The starting design is a nanobody directed at a PAS domain-containing protein from Fluviispira sanaruensis. All structures and binding effects described here come from computation, not measurement, and may be mistaken.

Target sequence: MMDIIMILSNINNYFDFKEIHTLCPFGQNDMFSIVNILSEVLFASEGLKNFLGITDEEIIGKSSYDFTLQVENHEISETHGKLITEIGIVTKIKFRLIHKSGELFWVESTAKSFTQKNSEDTMFFCLMKQIHCF

Starting nanobody: QVQLQESGGGLVQAGGSLRLSCAASGRTFSKYGMGWFRQAPGKEREFVAAVFSPLGGSYNADSVKGRFTISRDNAKNTVSLQMNSLKPEDTAVYYCAAATSRRPLRELFDYWGQGTQVTVSS

This is the structural model for those sequences.
Amino acid sequence: MMDIIMILSNINNYFDFKEIHTLCPFGQNDMFSIVNILSEVLFASEGLKNFLGITDEEIIGKSSYDFTLQVENHEISETHGKLITEIGIVTKIKFRLIHKSGELFWVESTAKSFTQKNSEDTMFFCLMKQIHCF
Amino acid sequence: QVQLQESGGGLVQAGGSLRLSCAASGRTFSKYGMGWFRQAPGKEREFVAAVFSPLGGSYNADSVKGRFTISRDNAKNTVSLQMNSLKPEDTAVYYCAAATSRRPLRELFDYWGQGTQVTVSS
């Protein structure tokens, strides 16, 4: 799949490609992001941008919390804290994303800390899928 | 670089409260994750609480969850730790610390204050 290859090529600038493949398979509609420990967005997949109706200019460099409900930010930040204090874990959490129109969508986010290729910088990889409950 | 100075430590009876403050100097305070750690005599330094994004929430260690609240004020370059319902096992030197993404995970917090003593009596 050409789109999957392009997605994986972009991720390879951040992570070791083999490490990411063991965490999650990628399709062209997969929704994921890479953020730093301050939750600033470094990368957003095409699937995520299409899901939120946004562009790179609207999300890259921004806080990921610009796209979540403030009332849920405490729970989201706790999962990031666990990624820092419990080395090597994978976290899962459900929360709502805010579409550009203001519409809310439930997602389940799976996250893991990673070291950026070539710099040793610490980052989080966040894979999201839409869910329909609650 | 950032320089950190804690204040607000002291003696308090069990069940009491204290508020620790950490003043940060240097440029770009908002680019640091901020945290509190503590070390009791004869024990390893342990994580207490952190706040990384001004838009996100905080993270607390399980041992202090519901009792301690970390907060930051980027306009004043301060981070605070409100400690309620204190217990004798909370007795320790408390350290303010700062982290950047530009470090390996095991070394994220590489700027530290000198510490402030908190003593909780029975």
């Amino acid at each position: 799949m050409m789109d999957i290859i392009m997605i994986l090529s972009n991720i390879n600038n951040y992570f070791d490609f083999k490490e990411i493949h063991t965490l999650c398979p990628f399709g062209q509609n997969d929704m994921f992001s890479i953020v730093n420990i301050l939750s600033e967005v470094l990368f957003a997949s095409e699937g995520l941008k299409n899901f939120l109706g946004i562009t790179d200019e609207e999300i890259i460099g921004k806080s990921s919390y610009d796209f979540t409900l403030q009332v849920e930010n405490h729970e989201i930040s706790e999962t990031h804290g666990k990624l820092i204090t419990e080395i090597g874990i994978v976290t899962k959490i459900k929360f709502r994303l805010i579409h550009k129109s203001g519409e809310l969508f439930w997602v389940e986010s799976t996250a893991k800390s990673f070291t950026q290729k070539n710099s040793e910088d610490t980052m989080f990889f966040c894979l999201m899928k839409q869910i329909h409950c609650f | 670089q950032v320089q950190l100075q804690e204040s607000g430590g002291g003696l308090v009876q069990a069940g009491g409260s204290l508020r620790l403050s950490c003043a940060a100097s240097g440029r770009t305070f908002s680019k640091y994750g901020m945290g509190w750690f503590r070390q009791a005599p004869g024990k390893e330094r342990e994580f207490v609480a952190a706040v990384f994004s001004p838009l996100g929430g905080s993270y607390n260690a399980d041992s202090v969850k519901g009792r301690f609240t970390i907060s930051r004020d980027n306009a004043k370059n301060t981070v605070s730790l409100q400690m309620n319902s204190l217990k004798p096992e909370d007795t320790a030197v408390y350290y303010c610390a700062a982290a950047t993404s530009r470090r390996p995970l095991r070394e994220l917090f590489d700027y530290w204050g000198q510490g402030t003593q908190v003593t909780v009596s029975s």

Residues are numbered sequentially along each chain, not by an antibody scheme. The nanobody sits on the target mainly through CDR2 and CDR3. In CDR2, Y59 lies along a target helix at E78, G81, K82 and T85, while F52 meets target I37 and I84. CDR3 makes backbone hydrogen bonds with target T122 and sets L105 and L108 against a hydrophobic patch around target I84. From the framework, F47 touches target T85 and K65 pairs with target E78.

## Mutant 1: L105I

With L105I in CDR3, predicted binding is stronger. Leucine contacts target I84, I87 and T122; isoleucine gives up I84 in this model but keeps the others, including the backbone hydrogen bond to T122. Nearby, binder S101 gains a hydrogen bond to the T122 backbone, and binder R102 forms a salt bridge with target D121. Branching closer to the backbone may help settle the loop. The edit is carried forward.

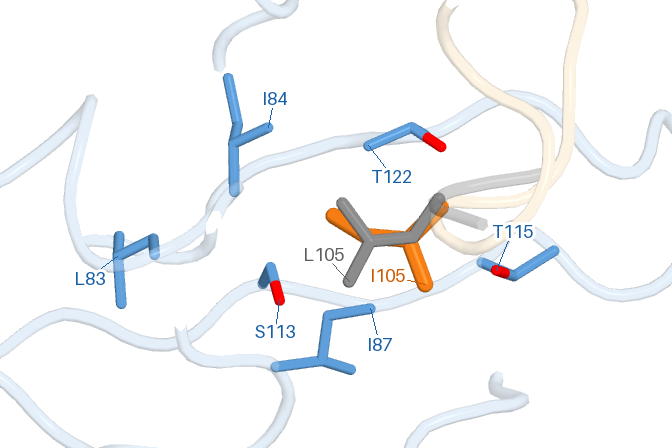
L105I near target I84, I87 and T122, with the old side chain gray, the new one orange and target residues blue. These views use one predicted model apiece and draw its polar contacts as dashes; the discussion ignores those that don't recur across predictions.

## Mutant 2: F52L

F52L in CDR2 improves the modelled interface. Phenylalanine touches target I37 and I84, whereas leucine touches H80 and I84. Binder S53 now rests against target L38 and hydrogen-bonds to its backbone, and binder S101 reaches target N36, although binder L55 loses its hydrogen bond to target N73. The smaller hydrophobic side chain probably lets its neighbors approach the target. This becomes the best design so far.

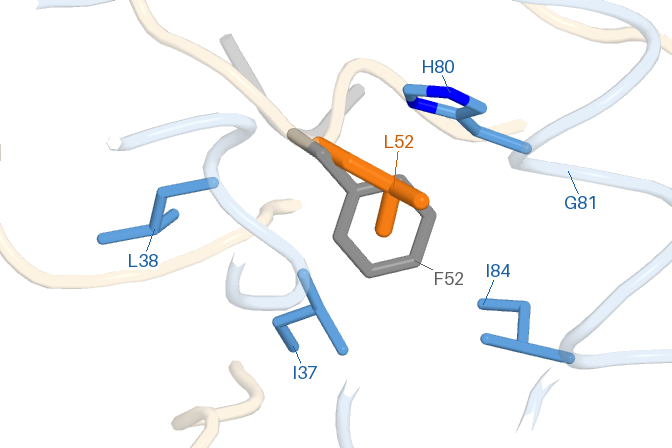
F52L among target I37, L38, H80 and I84.

## Mutant 3: G57D

G57D is strongly disfavored by the calculation, which no longer places the nanobody reliably. This CDR2 glycine hydrogen-bonds through its backbone to S77 on the target helix. So close an approach may leave no room for a charged side chain, or may require a backbone shape that glycine adopts most easily. Glycine stays.

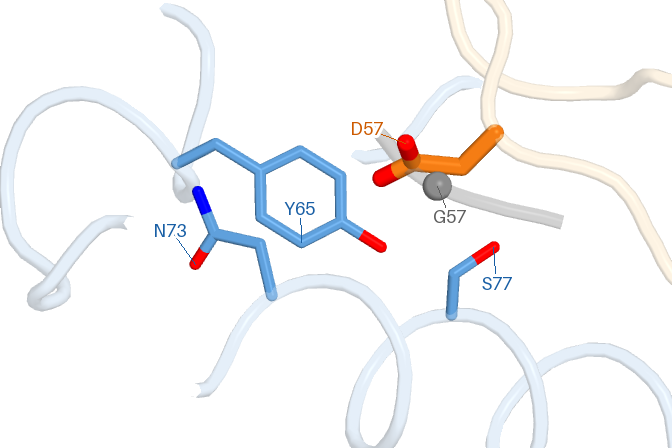
G57D beside target Y65, N73 and S77.

## Mutant 4: P104S

Predicted binding is much weaker with P104S, and the binding geometry becomes uncertain. The CDR3 proline only grazes target E120 and T122, so lost contacts hardly explain the result. More likely, its ring holds the loop in shape for the neighboring backbone hydrogen bonds. The edit is dropped.

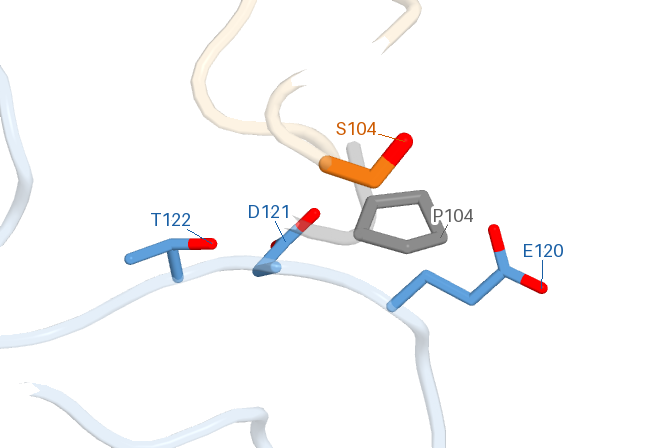
P104S next to target E120, D121 and T122.

## Mutant 5: Y59S+A99F

Under Y59S+A99F, the modelled interface deteriorates sharply, leaving no dependable complex. Serine is too short to replace the tyrosine's broad contact with the target helix and its hydrogen bond to T85. In CDR3, A99 only brushes target I37, and phenylalanine adds bulk that may not fit. Either edit could be responsible, and neither is kept.

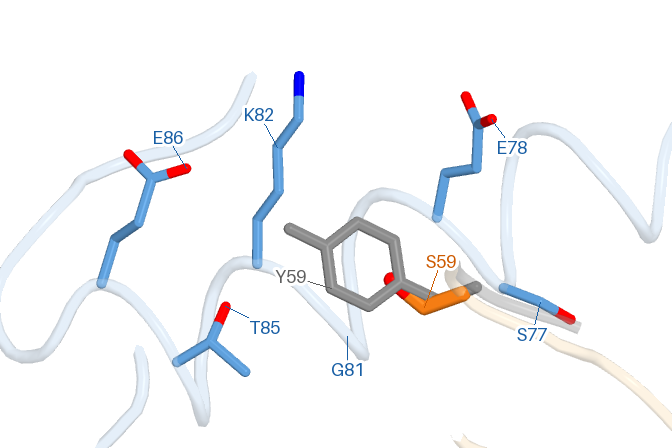
Y59S laid onto the earlier design's pose, with target E78, G81, K82 and T85.

## Mutant 6: S58R

The calculation heavily disfavors S58R and finds no convincing placement for it. The CDR2 serine makes only glancing contact with target H74, S77 and E78. Arginine could in principle pair with E78, but its length may be hard to accommodate so near the helix. Serine is retained.

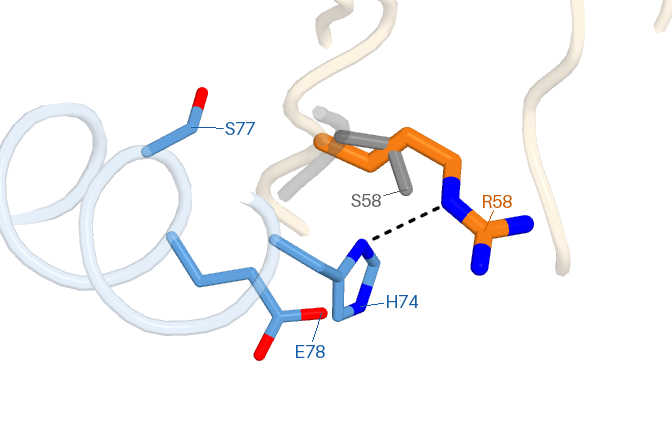
S58R facing target H74, S77 and E78.

## Mutant 7: L52F+P104S

L52F+P104S gives far weaker predicted binding and no trustworthy structure of the complex. It restores the aromatic ring where leucine meets target H80 and I84, and again removes the CDR3 proline. P104S alone has a similar effect, so this mutant says little about position 52. Both edits are discarded.

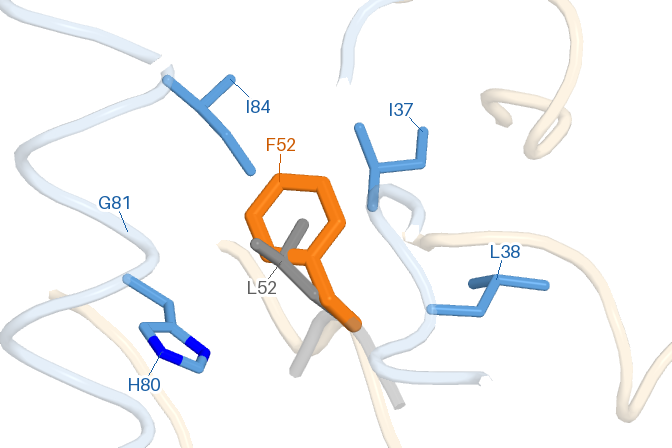
L52F among target I37, L38, H80 and I84.

## Mutant 8: Y59N+R106V

Y59N+R106V is also strongly disfavored, with the nanobody's position left unresolved. Asparagine can form hydrogen bonds but lacks the ring that covers the target helix. Valine shortens the CDR3 side chain that lies against target I87. The two effects cannot be separated, and the best design so far is unchanged.

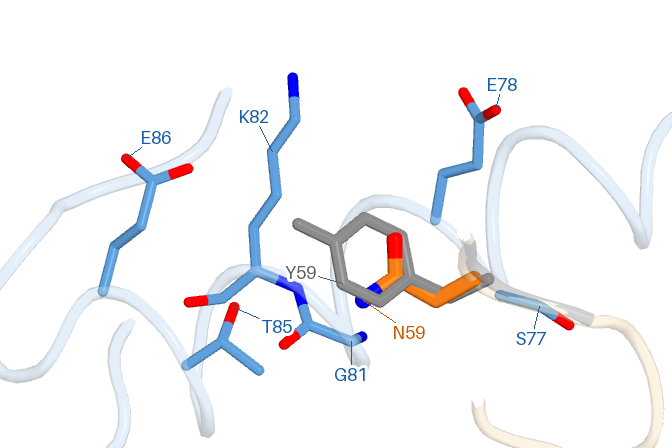
Y59N laid onto the earlier design's pose, with target E78, G81, K82 and T85.

## Mutant 9: L55K+S101T

The modelled interface improves with L55K+S101T. In CDR2, L55 only skims target S63, Y65, D66 and N73; lysine lays its chain against S63 and Y65 and forms a salt bridge with D66. In CDR3, threonine keeps the contact with target N36 and adds L38, but loses the serine's hydrogen bonds to target I37 and T122. Binder L52 also loses target H80. The charge pairing is a plausible source of the gain, though neither edit is tested alone. Both are carried forward.

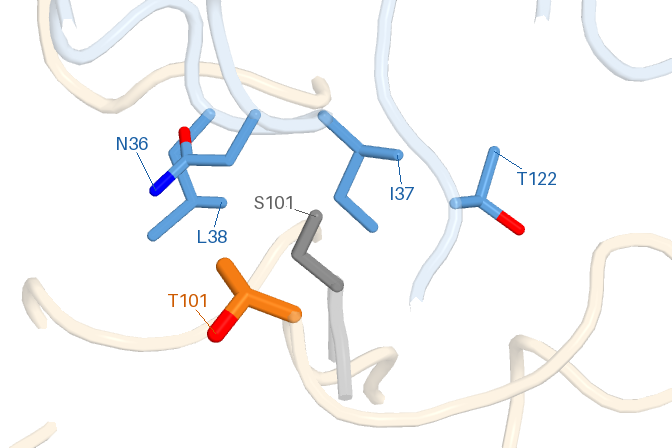
S101T beside target N36, I37, L38 and T122.

## Mutant 10: G33A+R102S

Predicted binding is weaker for G33A+R102S. Alanine in CDR1 makes only faint contact with target I37 and L38, little more than glycine does. Serine in CDR3 cannot maintain the arginine's salt bridge with target D121. That loss is the likelier cause, although the edits are not separated, and a regained contact between binder L52 and target H80 does not compensate. The pair is set aside.

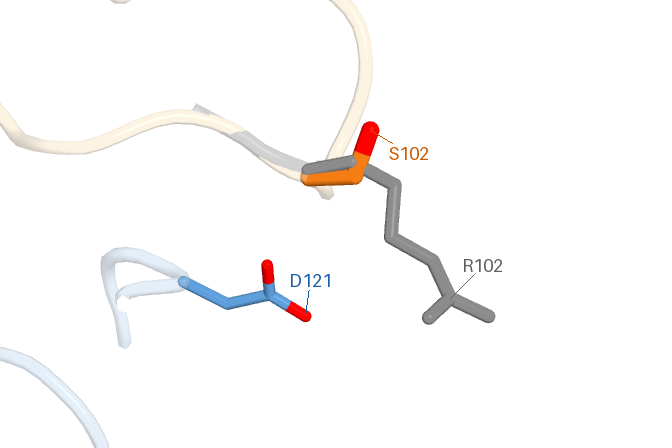
R102S opposite target D121.

## Mutant 11: K55P

K55P makes the modelled interface deteriorate severely, and no reliable arrangement emerges. Proline cannot form the lysine's salt bridge with target D66 and has little reach toward S63 and Y65. Since leucine is tolerated here without a charge, proline probably also distorts the CDR2 backbone. Lysine stays.

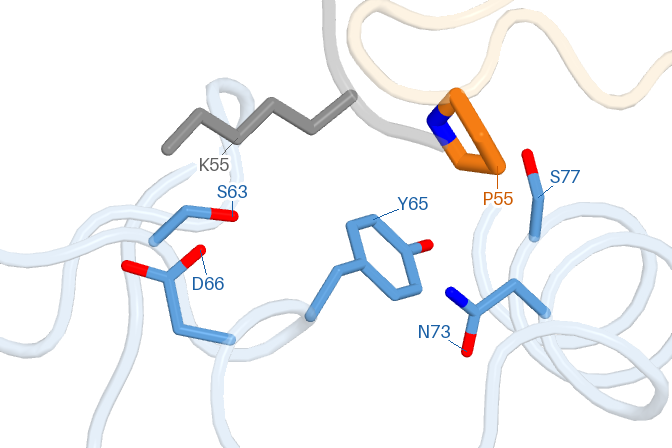
K55P near target S63, Y65 and D66.

## Mutant 12: T101L

With T101L, predicted binding is far weaker. Leucine retains the contacts with target N36 and L38 and even adds I37, so the contacts do not explain the decline. Serine and threonine are both accepted here, suggesting that this CDR3 position suits a small, hydroxyl-bearing residue. Threonine is kept.

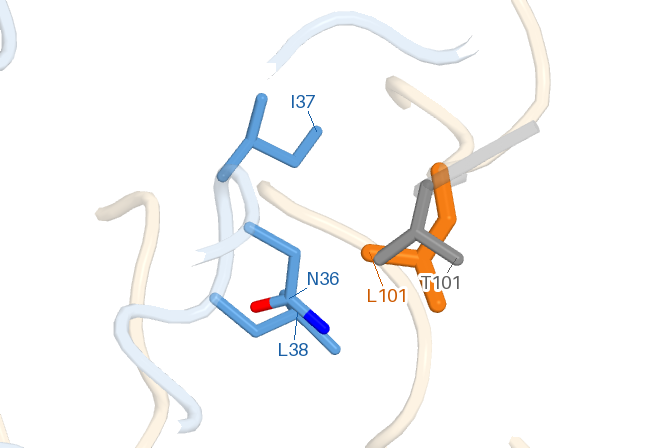
T101L against target N36, I37 and L38.

## Mutant 13: Y59E

Y59E is disfavored by the calculation. Glutamate still touches target E78 and G81 but loses K82 and T85, including the hydrogen bond. It also brings a negative charge near E78. This single edit supports the inference that the helix is best covered by tyrosine's broad ring and hydroxyl. Y59 remains.

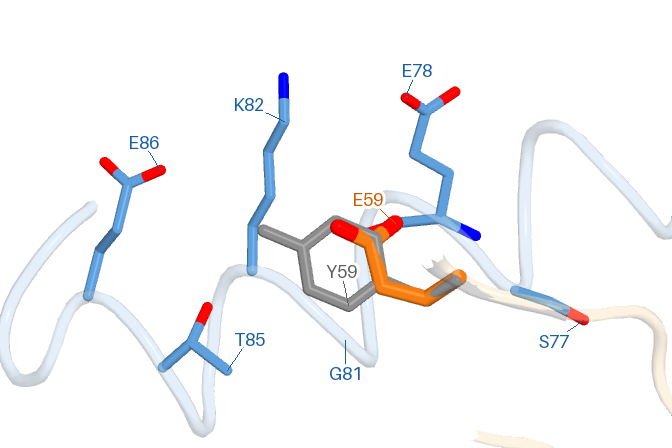
Y59E along target E78, G81, K82 and T85.

## Mutant 14: L52F+I105L

Restoring the starting residues with L52F+I105L weakens predicted binding. Phenylalanine regains target I37, but binder S53 loses its side-on contact with target L38, consistent with the larger ring holding its neighbor away. At position 105, both residues now touch target I84, I87 and T122, so contacts do not distinguish them. The result agrees with the earlier single edits, and L52 and I105 stay.

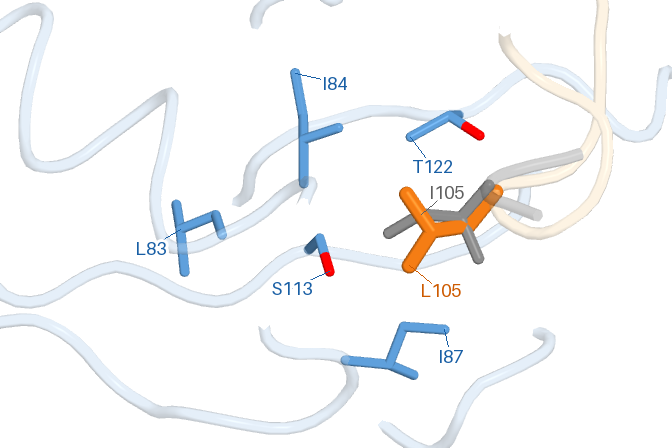
I105L near target I84, I87 and T122.

## Mutant 15: P104N

The modelled interface deteriorates greatly with P104N. Proline now rests against target E120, which asparagine only grazes. The losses spread along CDR3: R102 loses its salt bridge with target D121, I105 its hydrogen bond to target T122, and R106 its contact with target I87. As with serine, the likely explanation is a loop no longer held in shape. The edit is rejected.

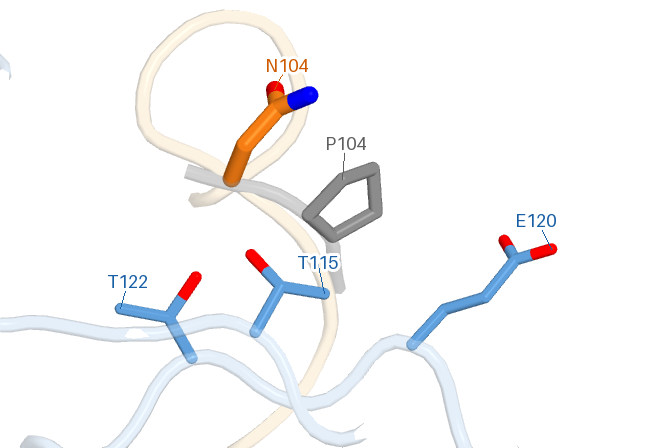
P104N next to target T115, E120 and T122.

## What the target wants

The best design overall is mutant 9, carrying F52L+L55K+S101T+L105I. The calculation favors it by a wide margin over the start and models its interface with confidence.

Final nanobody: QVQLQESGGGLVQAGGSLRLSCAASGRTFSKYGMGWFRQAPGKEREFVAAVLSPKGGSYNADSVKGRFTISRDNAKNTVSLQMNSLKPEDTAVYYCAAATTRRPIRELFDYWGQGTQVTVSS

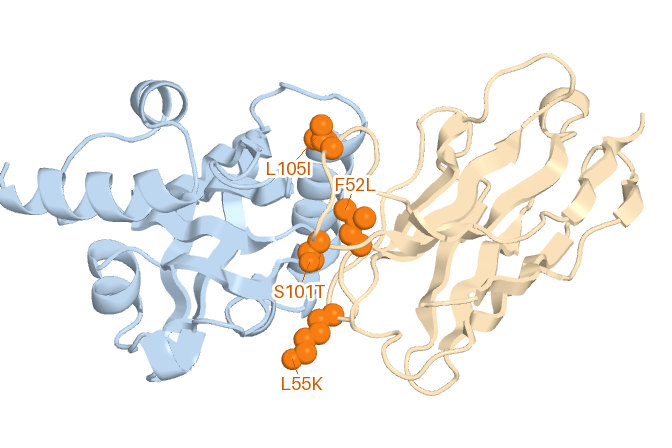
The final complex, with the target pale blue, the binder pale orange and side chains that differ from the start as orange spheres.

In CDR2, the predictions favor tyrosine at 59 to cover the target helix, small residues at 57 and 58 beside it, and leucine over phenylalanine at 52 against target I84. In CDR3, they favor a small hydroxyl-bearing residue at 101, proline at 104 and isoleucine at 105, with L108 on the hydrophobic patch and the backbone hydrogen-bonded to target T122. Positive charges at 55 and 102 appear to suit target D66 and D121, though the evidence comes partly from paired edits.

The predictions argue against added bulk at 57, 58 or 101, proline at 55, and replacing Y59 or P104. A residue with few contacts is not necessarily free to change, since it may shape the loop or leave room for its neighbors.